The target was the lumazine-binding protein from Desulforamulus aeronauticus.

Target sequence: MLILGLDLLIFQLGPNTYEKYILRKHIEKVMFVCNNYSWENYSGKEGMEFFSKDMQRILYLNDIKYNIQYIKENKVISKGYIDRINDIKTDGKKAQISLVSRRIITDIKSTADFKTLMVISLYKENNKWIIDNIIFSKKEVL

Starting minibinder sequence: MKEKITRKELIEKLEELFEKLEAGEITPEEWFEKVKELFKKANGNGAAYFMSGIYEYLEFKEKQ

Predicted structure:
Amino acid sequence: MLILGLDLLIFQLGPNTYEKYILRKHIEKVMFVCNNYSWENYSGKEGMEFFSKDMQRILYLNDIKYNIQYIKENKVISKGYIDRINDIKTDGKKAQISLVSRRIITDIKSTADFKTLMVISLYKENNKWIIDNIIFSKKEVL
Amino acid sequence: MKEKITRKELIEKLEELFEKLEAGEITPEEWFEKVKELFKKANGNGAAYFMSGIYEYLEFKEKQ
């Protein structure tokens, strides 16, 4: 009786509903790990394992290698959140997630609270979702 | 379409730009502008600054 009700519910939710739930939890973890740091303990390597090797190289060359000094010198603290997830599309092997992130960044002089609209592309490898691309659709300013 | 570059080309060009920056051949300001132009040709322009958020932070403050 209860098992039949659960099976019917799962059937009515449409294809890939379980995988979309997994992707939602996964991207929440990624954002939590990658976008929350303090200058005191920031190494620039936190969360790199979530990305493809090509993405790791791009992030290192253009974000971490240059900005880690800025972070330490200006005593930067970053808090990151998902403001909302707009859409998750997947066939179980590849995925796209559209979301708005929110960041609160504080340095020795000021604080900013801003949002960024992102489209994140993922593929599944060894039963893990790997990020292979991120693009801005547009920035929201509030 | 003809203006787009591949992921491999993007990485190669980013490595070249960083080497020039480290060698003092271009300034950090020139480097940032060249990287931005490069990412306009690549379908992945948000990836460059995802982790630290510093570039977005500085741009946000500039518009205050």

None of these binders was made or assayed, and all structures and binding effects are computed predictions.

## Round 1: G44D

G44D replaced a loop glycine of the binder that only grazed the target's Asn133, Ile134 and Ile135. The replacement was expected to leave binding about the same, and the starting design remained the parent. The aspartate brushed Asn133 and Ile134, apparently finding no partner for its charge.

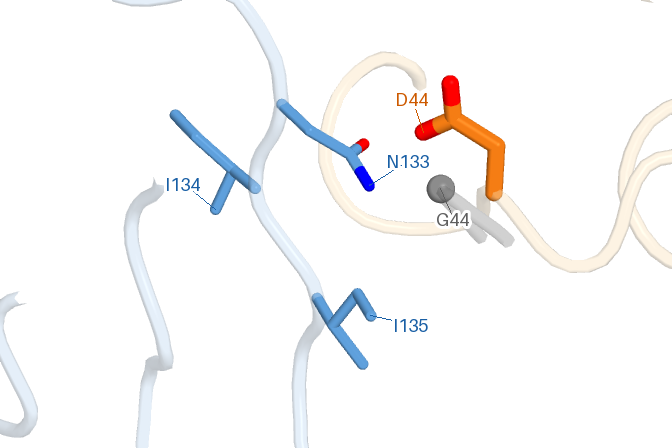
G44D near target Asn133, Ile134 and Ile135, with the old side chain gray, the new one orange and target residues blue. Dashes in these pictures mark polar contacts in a single prediction; the text follows the consensus of the predictions, so the two can differ.

## Round 2: R7N, G46F, S52Y

Binder Arg7 had packed against target Asp54 and held Asp132 by a salt bridge and a hydrogen bond to its backbone. Binder Gly46 had paired backbone to backbone with target Ile134, and binder Ser52 had hydrogen-bonded to target Tyr37, Asp63, Asn67 and Arg103. Together, R7N, G46F and S52Y were expected to hurt. The binder could not be placed reliably, so lost charge pairing and crowding by the new rings were only possible explanations.

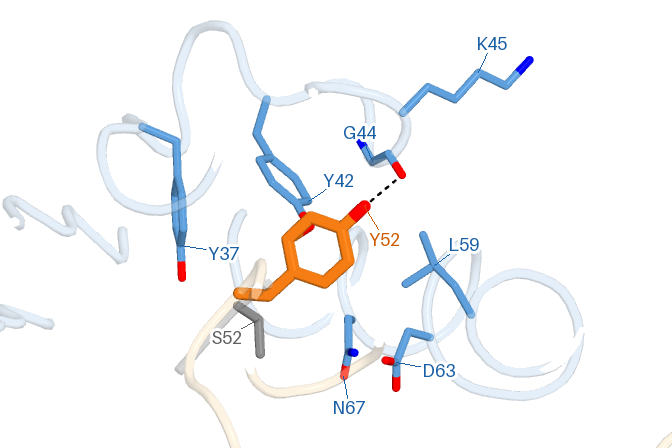
S52Y with target Tyr37, Tyr42, Asp63 and Asn67.

## Round 3: R7L

R7L alone replaced the binder arginine that had bridged to target Asp132 from helix 1. It was expected to hurt, and again no dependable binding geometry emerged. Leucine can form neither a salt bridge nor a side-chain hydrogen bond, suggesting that the link to Asp132 helped position the binder.

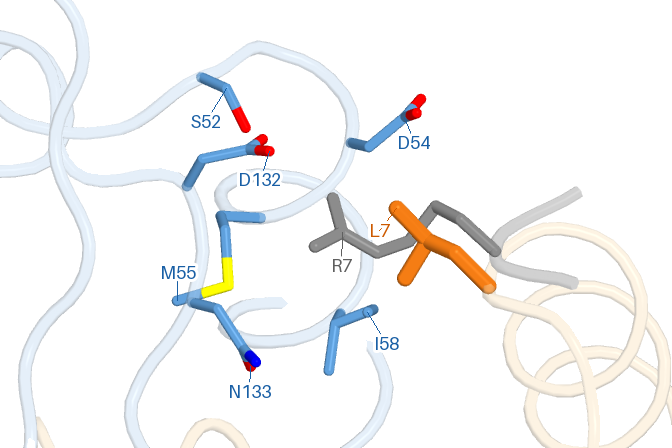
R7L with target Asp54, Met55, Ile58 and Asp132.

## Round 4: Y57K

In helix 4, Y57K replaced a binder tyrosine that had rested on target Ile105, Asp107 and Ala112 and hydrogen-bonded to Asp107 and Ser110. The prediction was that this would hurt. The lysine formed a salt bridge with Asp107, but binder Lys61 lost its own. The new charge probably competed for an occupied partner, while a flexible chain covered the patch less well than a ring.

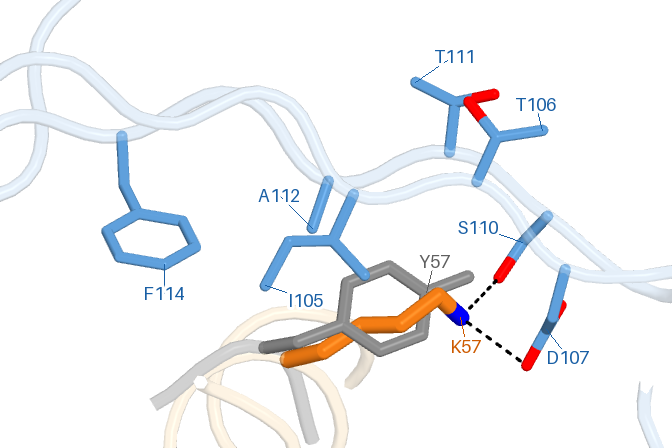
Y57K with target Ile105, Asp107, Ser110 and Ala112.

## Round 5: L14T

Binder Leu14, in helix 1, had packed against target Ile58 and Leu61. L14T was expected to hurt. The threonine hydrogen-bonded to target Asn62 and, through its backbone, to Tyr66, while binder Arg7 and Ile11 lost contact with target Asp54. Helix 1 appeared to have shifted, and the polar contacts probably did not repay the lost hydrophobic fit.

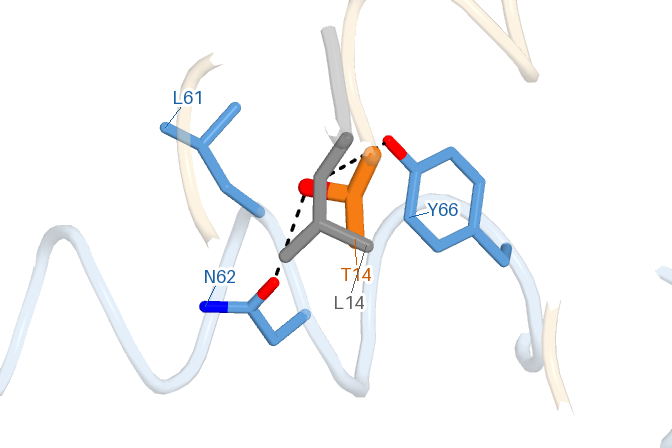
L14T with target Leu61, Asn62 and Tyr66, the old binder laid onto the new pose.

## Round 6: E15W, F50V, Y57M

Binder Glu15 had formed a salt bridge with target Arg57, and binder Tyr57 had lain against target Ile105, Asp107 and Ala112. Phe50, in a binder loop, had sat among target Val30, Met31, Cys34, Phe51, Met118 and Ile134. The combination of E15W, F50V and Y57M was expected to hurt.

The tryptophan packed on target Leu61, the methionine touched Tyr70, Ile105 and Ala112, and the valine merely skimmed Arg103. Binder Gly46 also lost its backbone pairing. Emptying the hydrophobic pocket around Phe50 was a plausible cause, though it was not isolated.

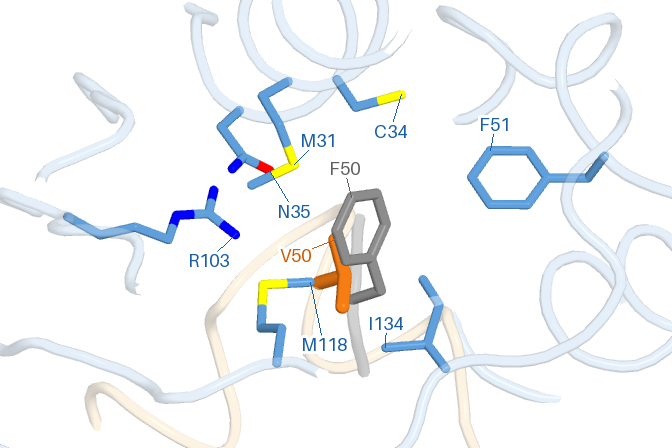
F50V with target Met31, Cys34, Phe51, Arg103, Met118 and Ile134.

## Round 7: E15W, F18Q, M51R

E15W, F18Q and M51R replaced the binder's salt-bridge partner for target Arg57, a ring resting on target Leu61 and Lys65, and a loop methionine contacting target Cys34, Phe51 and Leu59. This set was expected to hurt.

The tryptophan again met target Leu61, and the glutamine touched Ile64. The arginine gained a salt bridge to target Asp63 and hydrogen bonds to the backbone of target Gly44 and Glu46. Burying a charge may have been costly, but so may the changes in helix 1, where binder Leu14 lost contact with target Ile58.

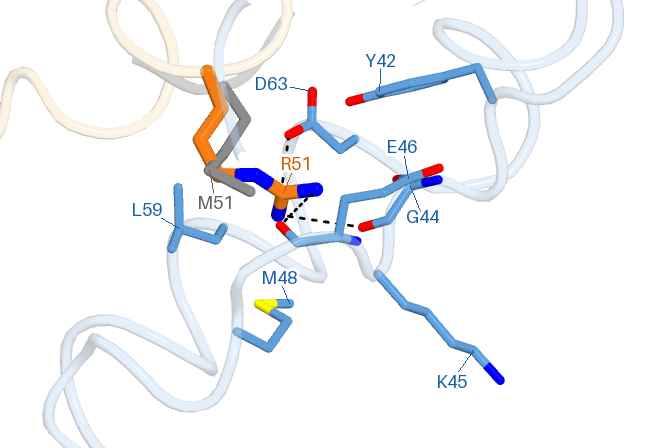
M51R with target Gly44, Glu46, Met48, Leu59 and Asp63.

## Round 8: N45L, S52N, F60W

Binder Asn45 had hydrogen-bonded to the backbone of target Phe136, binder Ser52 had anchored the loop near target Asp63, and binder Phe60 had covered target Ala112 and Phe114. With N45L, S52N and F60W, little change in binding was expected, and the parent was retained.

The leucine packed on Phe136, the asparagine hydrogen-bonded to target Tyr42 and Asp63, and the tryptophan extended its coverage to target Ser110. Each kept its predecessor's main partners, which may explain the tolerance, although gains and losses could have cancelled.

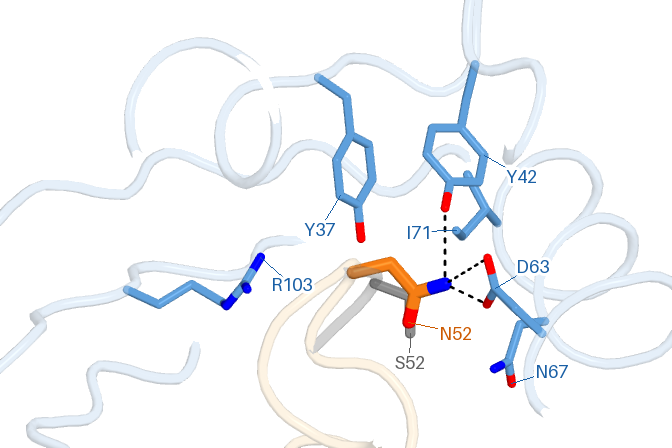
S52N with target Tyr37, Tyr42, Asp63, Asn67 and Arg103.

## Round 9: L14I, F39A, E59K

Binder Leu14 had touched target Ile58 and Leu61, and binder Phe39, in helix 2, had touched Ile58 and Asn62; binder Glu59 had no lasting partner on the target. L14I, F39A and E59K were jointly expected to hurt. The isoleucine met Leu61 and Asn62, while neither the alanine nor the lysine held a contact. Reduced coverage of Ile58 may have contributed.

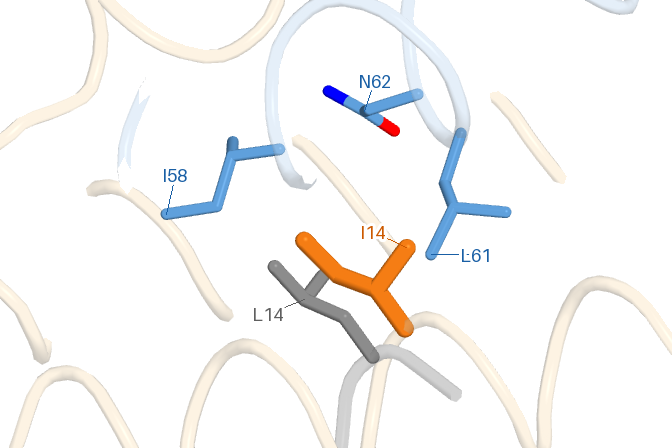
L14I with target Ile58, Leu61 and Asn62.

## Round 10: F39L, G44V, Y57F

F39L, G44V and Y57F replaced the binder's ring against target Ile58 and Asn62, its glycine beside target Asn133, and its tyrosine hydrogen-bonded to target Asp107 and Ser110. They were expected to help greatly, and this design became the parent.

The leucine kept contact with Asn62, which binder Val35 now also reached, and the new Val44 packed on target Met55 and Asn133. The phenylalanine lay on target Ile105, Asp107, Ser110 and Ala112, suggesting that the tyrosine hydroxyl was dispensable. Closer nonpolar packing was a plausible reason for the gain, but no single replacement could be credited.

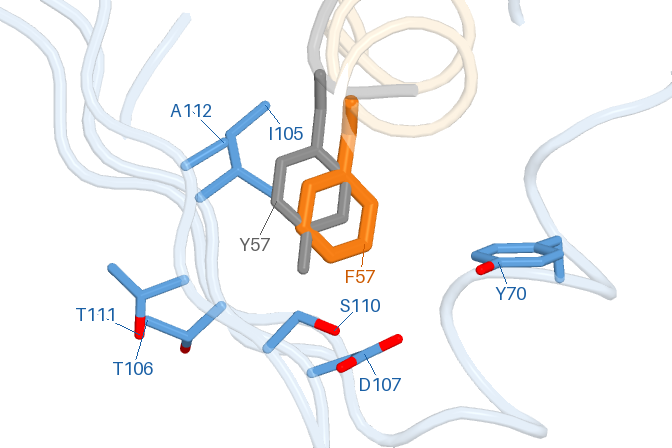
Y57F with target Ile105, Asp107, Ser110 and Ala112.

## Round 11: R7K, N45G, M51L

In the new parent, binder Arg7 still bridged to target Asp132, binder Asn45 held target Phe136, and binder Met51 contacted target Cys34, Met48, Phe51, Leu59 and Ile64. R7K, N45G and M51L were expected to hurt severely.

The lysine preserved the salt bridge, and the leucine kept most of the methionine's partners except Phe51. The glycine lost hold of the target, and neighboring binder Gly46 lost its pairing with target Ile134. Loosening of helix 3 from this target strand was a possible cause, not separable from the other changes.

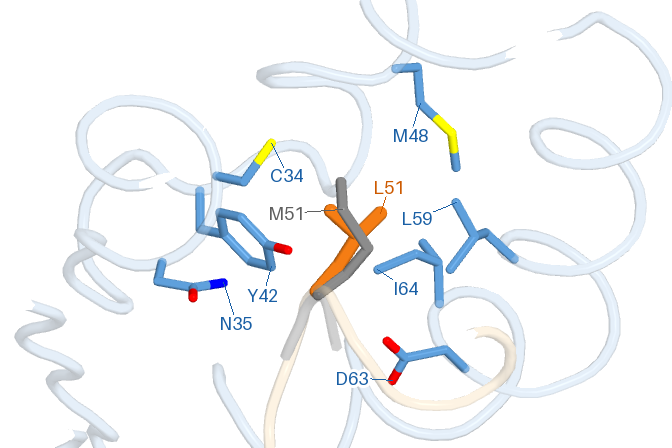
M51L with target Cys34, Met48, Leu59, Asp63 and Ile64.

## Round 12: L14I, E22K, F60L

Binder Leu14 had packed on target Ile58 and Asn62, binder Glu22 had formed a salt bridge with target Lys65, and binder Phe60 had rested on target Ala112. Combining L14I, E22K and F60L was expected to hurt. The isoleucine exchanged Ile58 for Leu61, the lysine made no stable contact, and the leucine moved to target Phe114 and Val141. Altered packing or a positive charge near Lys65 could have been responsible.

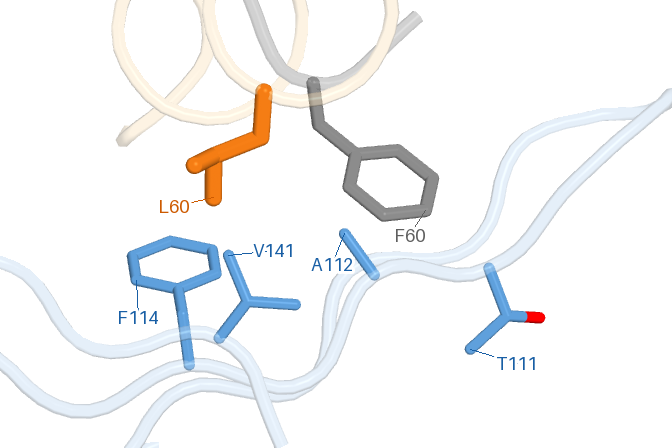
F60L with target Ala112, Phe114 and Val141.

## Round 13: F50N

F50N changed only the binder ring lodged among target Met31, Cys34, Phe51, Met118 and Ile134. It was expected to hurt a great deal. The asparagine made just a glancing contact with target Arg103, and binder Val44 lost contact with target Met55. Both valine and asparagine had now failed to occupy this pocket, suggesting that it needed bulk as well as hydrophobicity.

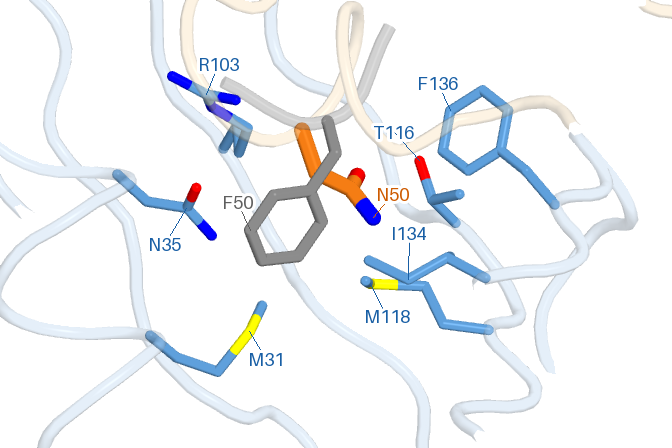
F50N with target Met31, Arg103, Met118 and Ile134.

## Round 14: L14R

L14R put a long, charged side chain where the binder's leucine had met target Ile58 and Asn62. This was expected to hurt. The arginine lay on target Leu61 and Asn62 without a salt bridge, and binder Ile11, Trp31 and Val35 each lost packing contacts. Like threonine and isoleucine, it did not touch Ile58, pointing to a preference for leucine's shape.

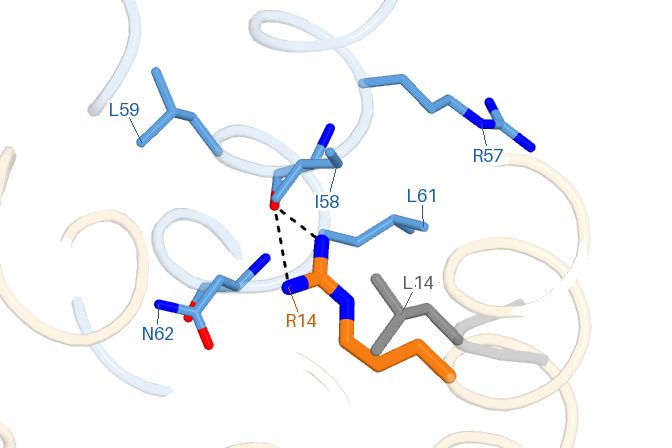
L14R with target Arg57, Ile58, Leu61 and Asn62.

## Round 15: G46E

Binder Gly46, in helix 3, had formed a backbone-to-backbone hydrogen bond with target Ile134. The predicted effect of G46E was to hurt binding. The glutamate instead packed on target Phe136 and hydrogen-bonded to its backbone, while binder Asn45 lost its own bond there. The added side chain probably prevented the close approach of the two backbones.

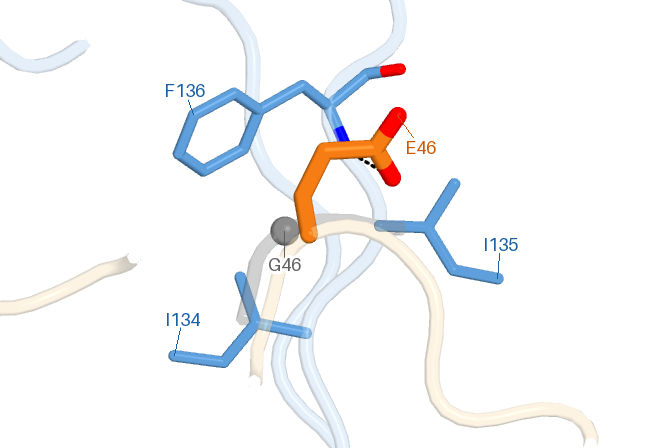
G46E with target Ile134, Ile135 and Phe136.

## Round 16: N45V, F57N, K61Y

Binder Asn45 had engaged target Phe136, binder Phe57 had covered the patch around target Ile105 and Ala112, and binder Lys61 had paired with target Asp107. N45V, F57N and K61Y were expected to hurt substantially.

The valine only brushed target Ile134, the asparagine grazed Phe114 and Lys139, and the tyrosine packed on Tyr70, a contact that binder Leu58 lost. A hydrogen bond, aromatic packing and a salt bridge disappeared together, so their separate costs remained unknown.

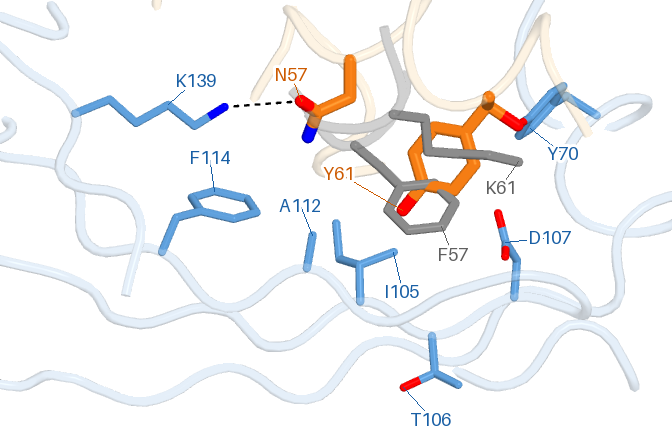
F57N and K61Y with target Tyr70, Ile105, Asp107, Ala112, Phe114 and Lys139.

## Round 17: G46A

G46A added a methyl group where the binder's backbone had paired with target Ile134. It was expected to hurt sharply. The alanine packed on target Ile134, Ile135 and Phe136, but the backbone hydrogen bond was gone, suggesting that even the smallest side chain obstructed it. The contacts did not explain why alanine fared worse than glutamate.

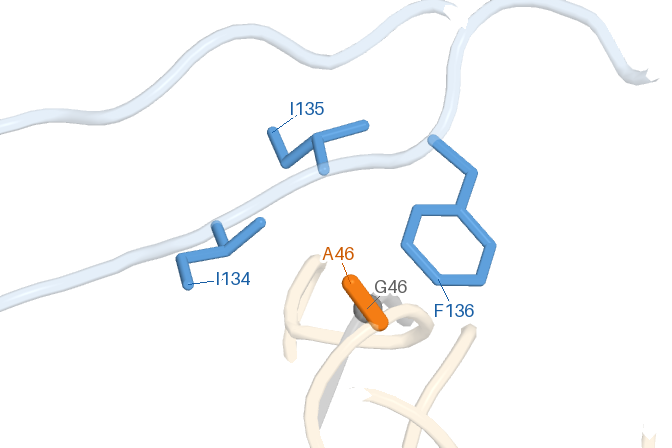
G46A with target Ile134, Ile135 and Phe136.

## Round 18: M51Y

Binder Met51 had occupied a site lined by target Cys34, Met48, Phe51, Leu59 and Ile64. M51Y was expected to help, and it was carried forward.

The tyrosine packed on Cys34, Met48 and Ile64, kept the backbone hydrogen bond to target Arg103, and gained a hydrogen bond to the backbone of target Glu46. Binder Ala47 also acquired a backbone bond to target Asn62. The site seemed to suit a nonpolar body with a neutral polar tip: leucine had lacked the tip, and arginine had reached Glu46 while carrying a charge, though neither was tried alone.

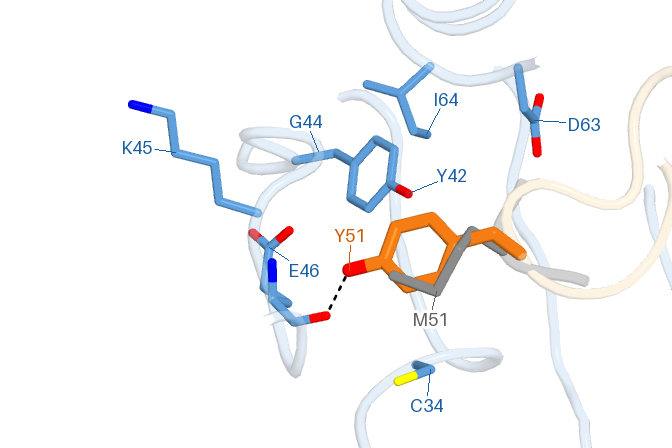
M51Y with target Cys34, Glu46, Asp63 and Ile64.

## What the predictions favored

The best design overall carried F39L, G44V, M51Y and Y57F. It was predicted to bind far better than the starting design, with a confidently modelled interface.

Final sequence: MKEKITRKELIEKLEELFEKLEAGEITPEEWFEKVKELLKKANVNGAAYFYSGIYEFLEFKEKQ

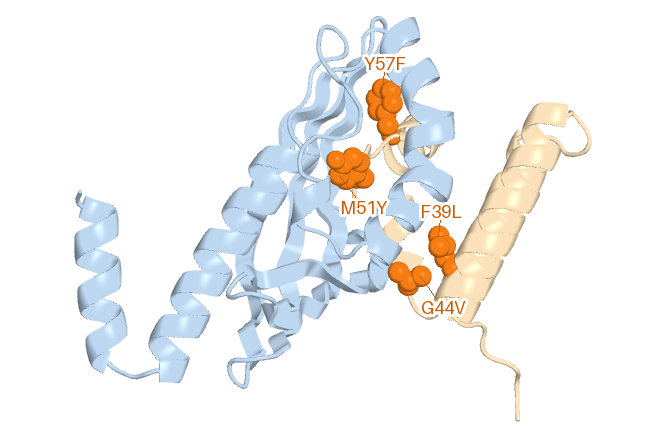
The final complex, with the target pale blue, the binder pale orange and side chains differing from the start as orange spheres.

At the center of the interface, the predictions favored a large hydrophobic ring at binder position 50, filling the pocket around target Met31, Cys34 and Met118, and tyrosine at binder position 51, reaching the backbone of target Glu46. Binder position 46 called for glycine to pair with target Ile134, and position 52 accommodated a small polar residue facing target Asp63.

In helix 1, they favored a positive charge at position 7 for target Asp132 and leucine at position 14 against target Ile58. In helix 4, they favored an aromatic ring at position 57 over target Ile105 and Ala112, with binder Lys61 left to pair with target Asp107. The binder's Leu39, Val44 and Phe57 were supported only as a set.

The predictions argued against a small residue at binder position 50, any side chain at 46, a nonpolar residue at 7, polar or charged residues at 14, and a competing positive charge at 57. New hydrogen bonds and salt bridges were generally disfavored when they displaced existing packing or backbone pairing.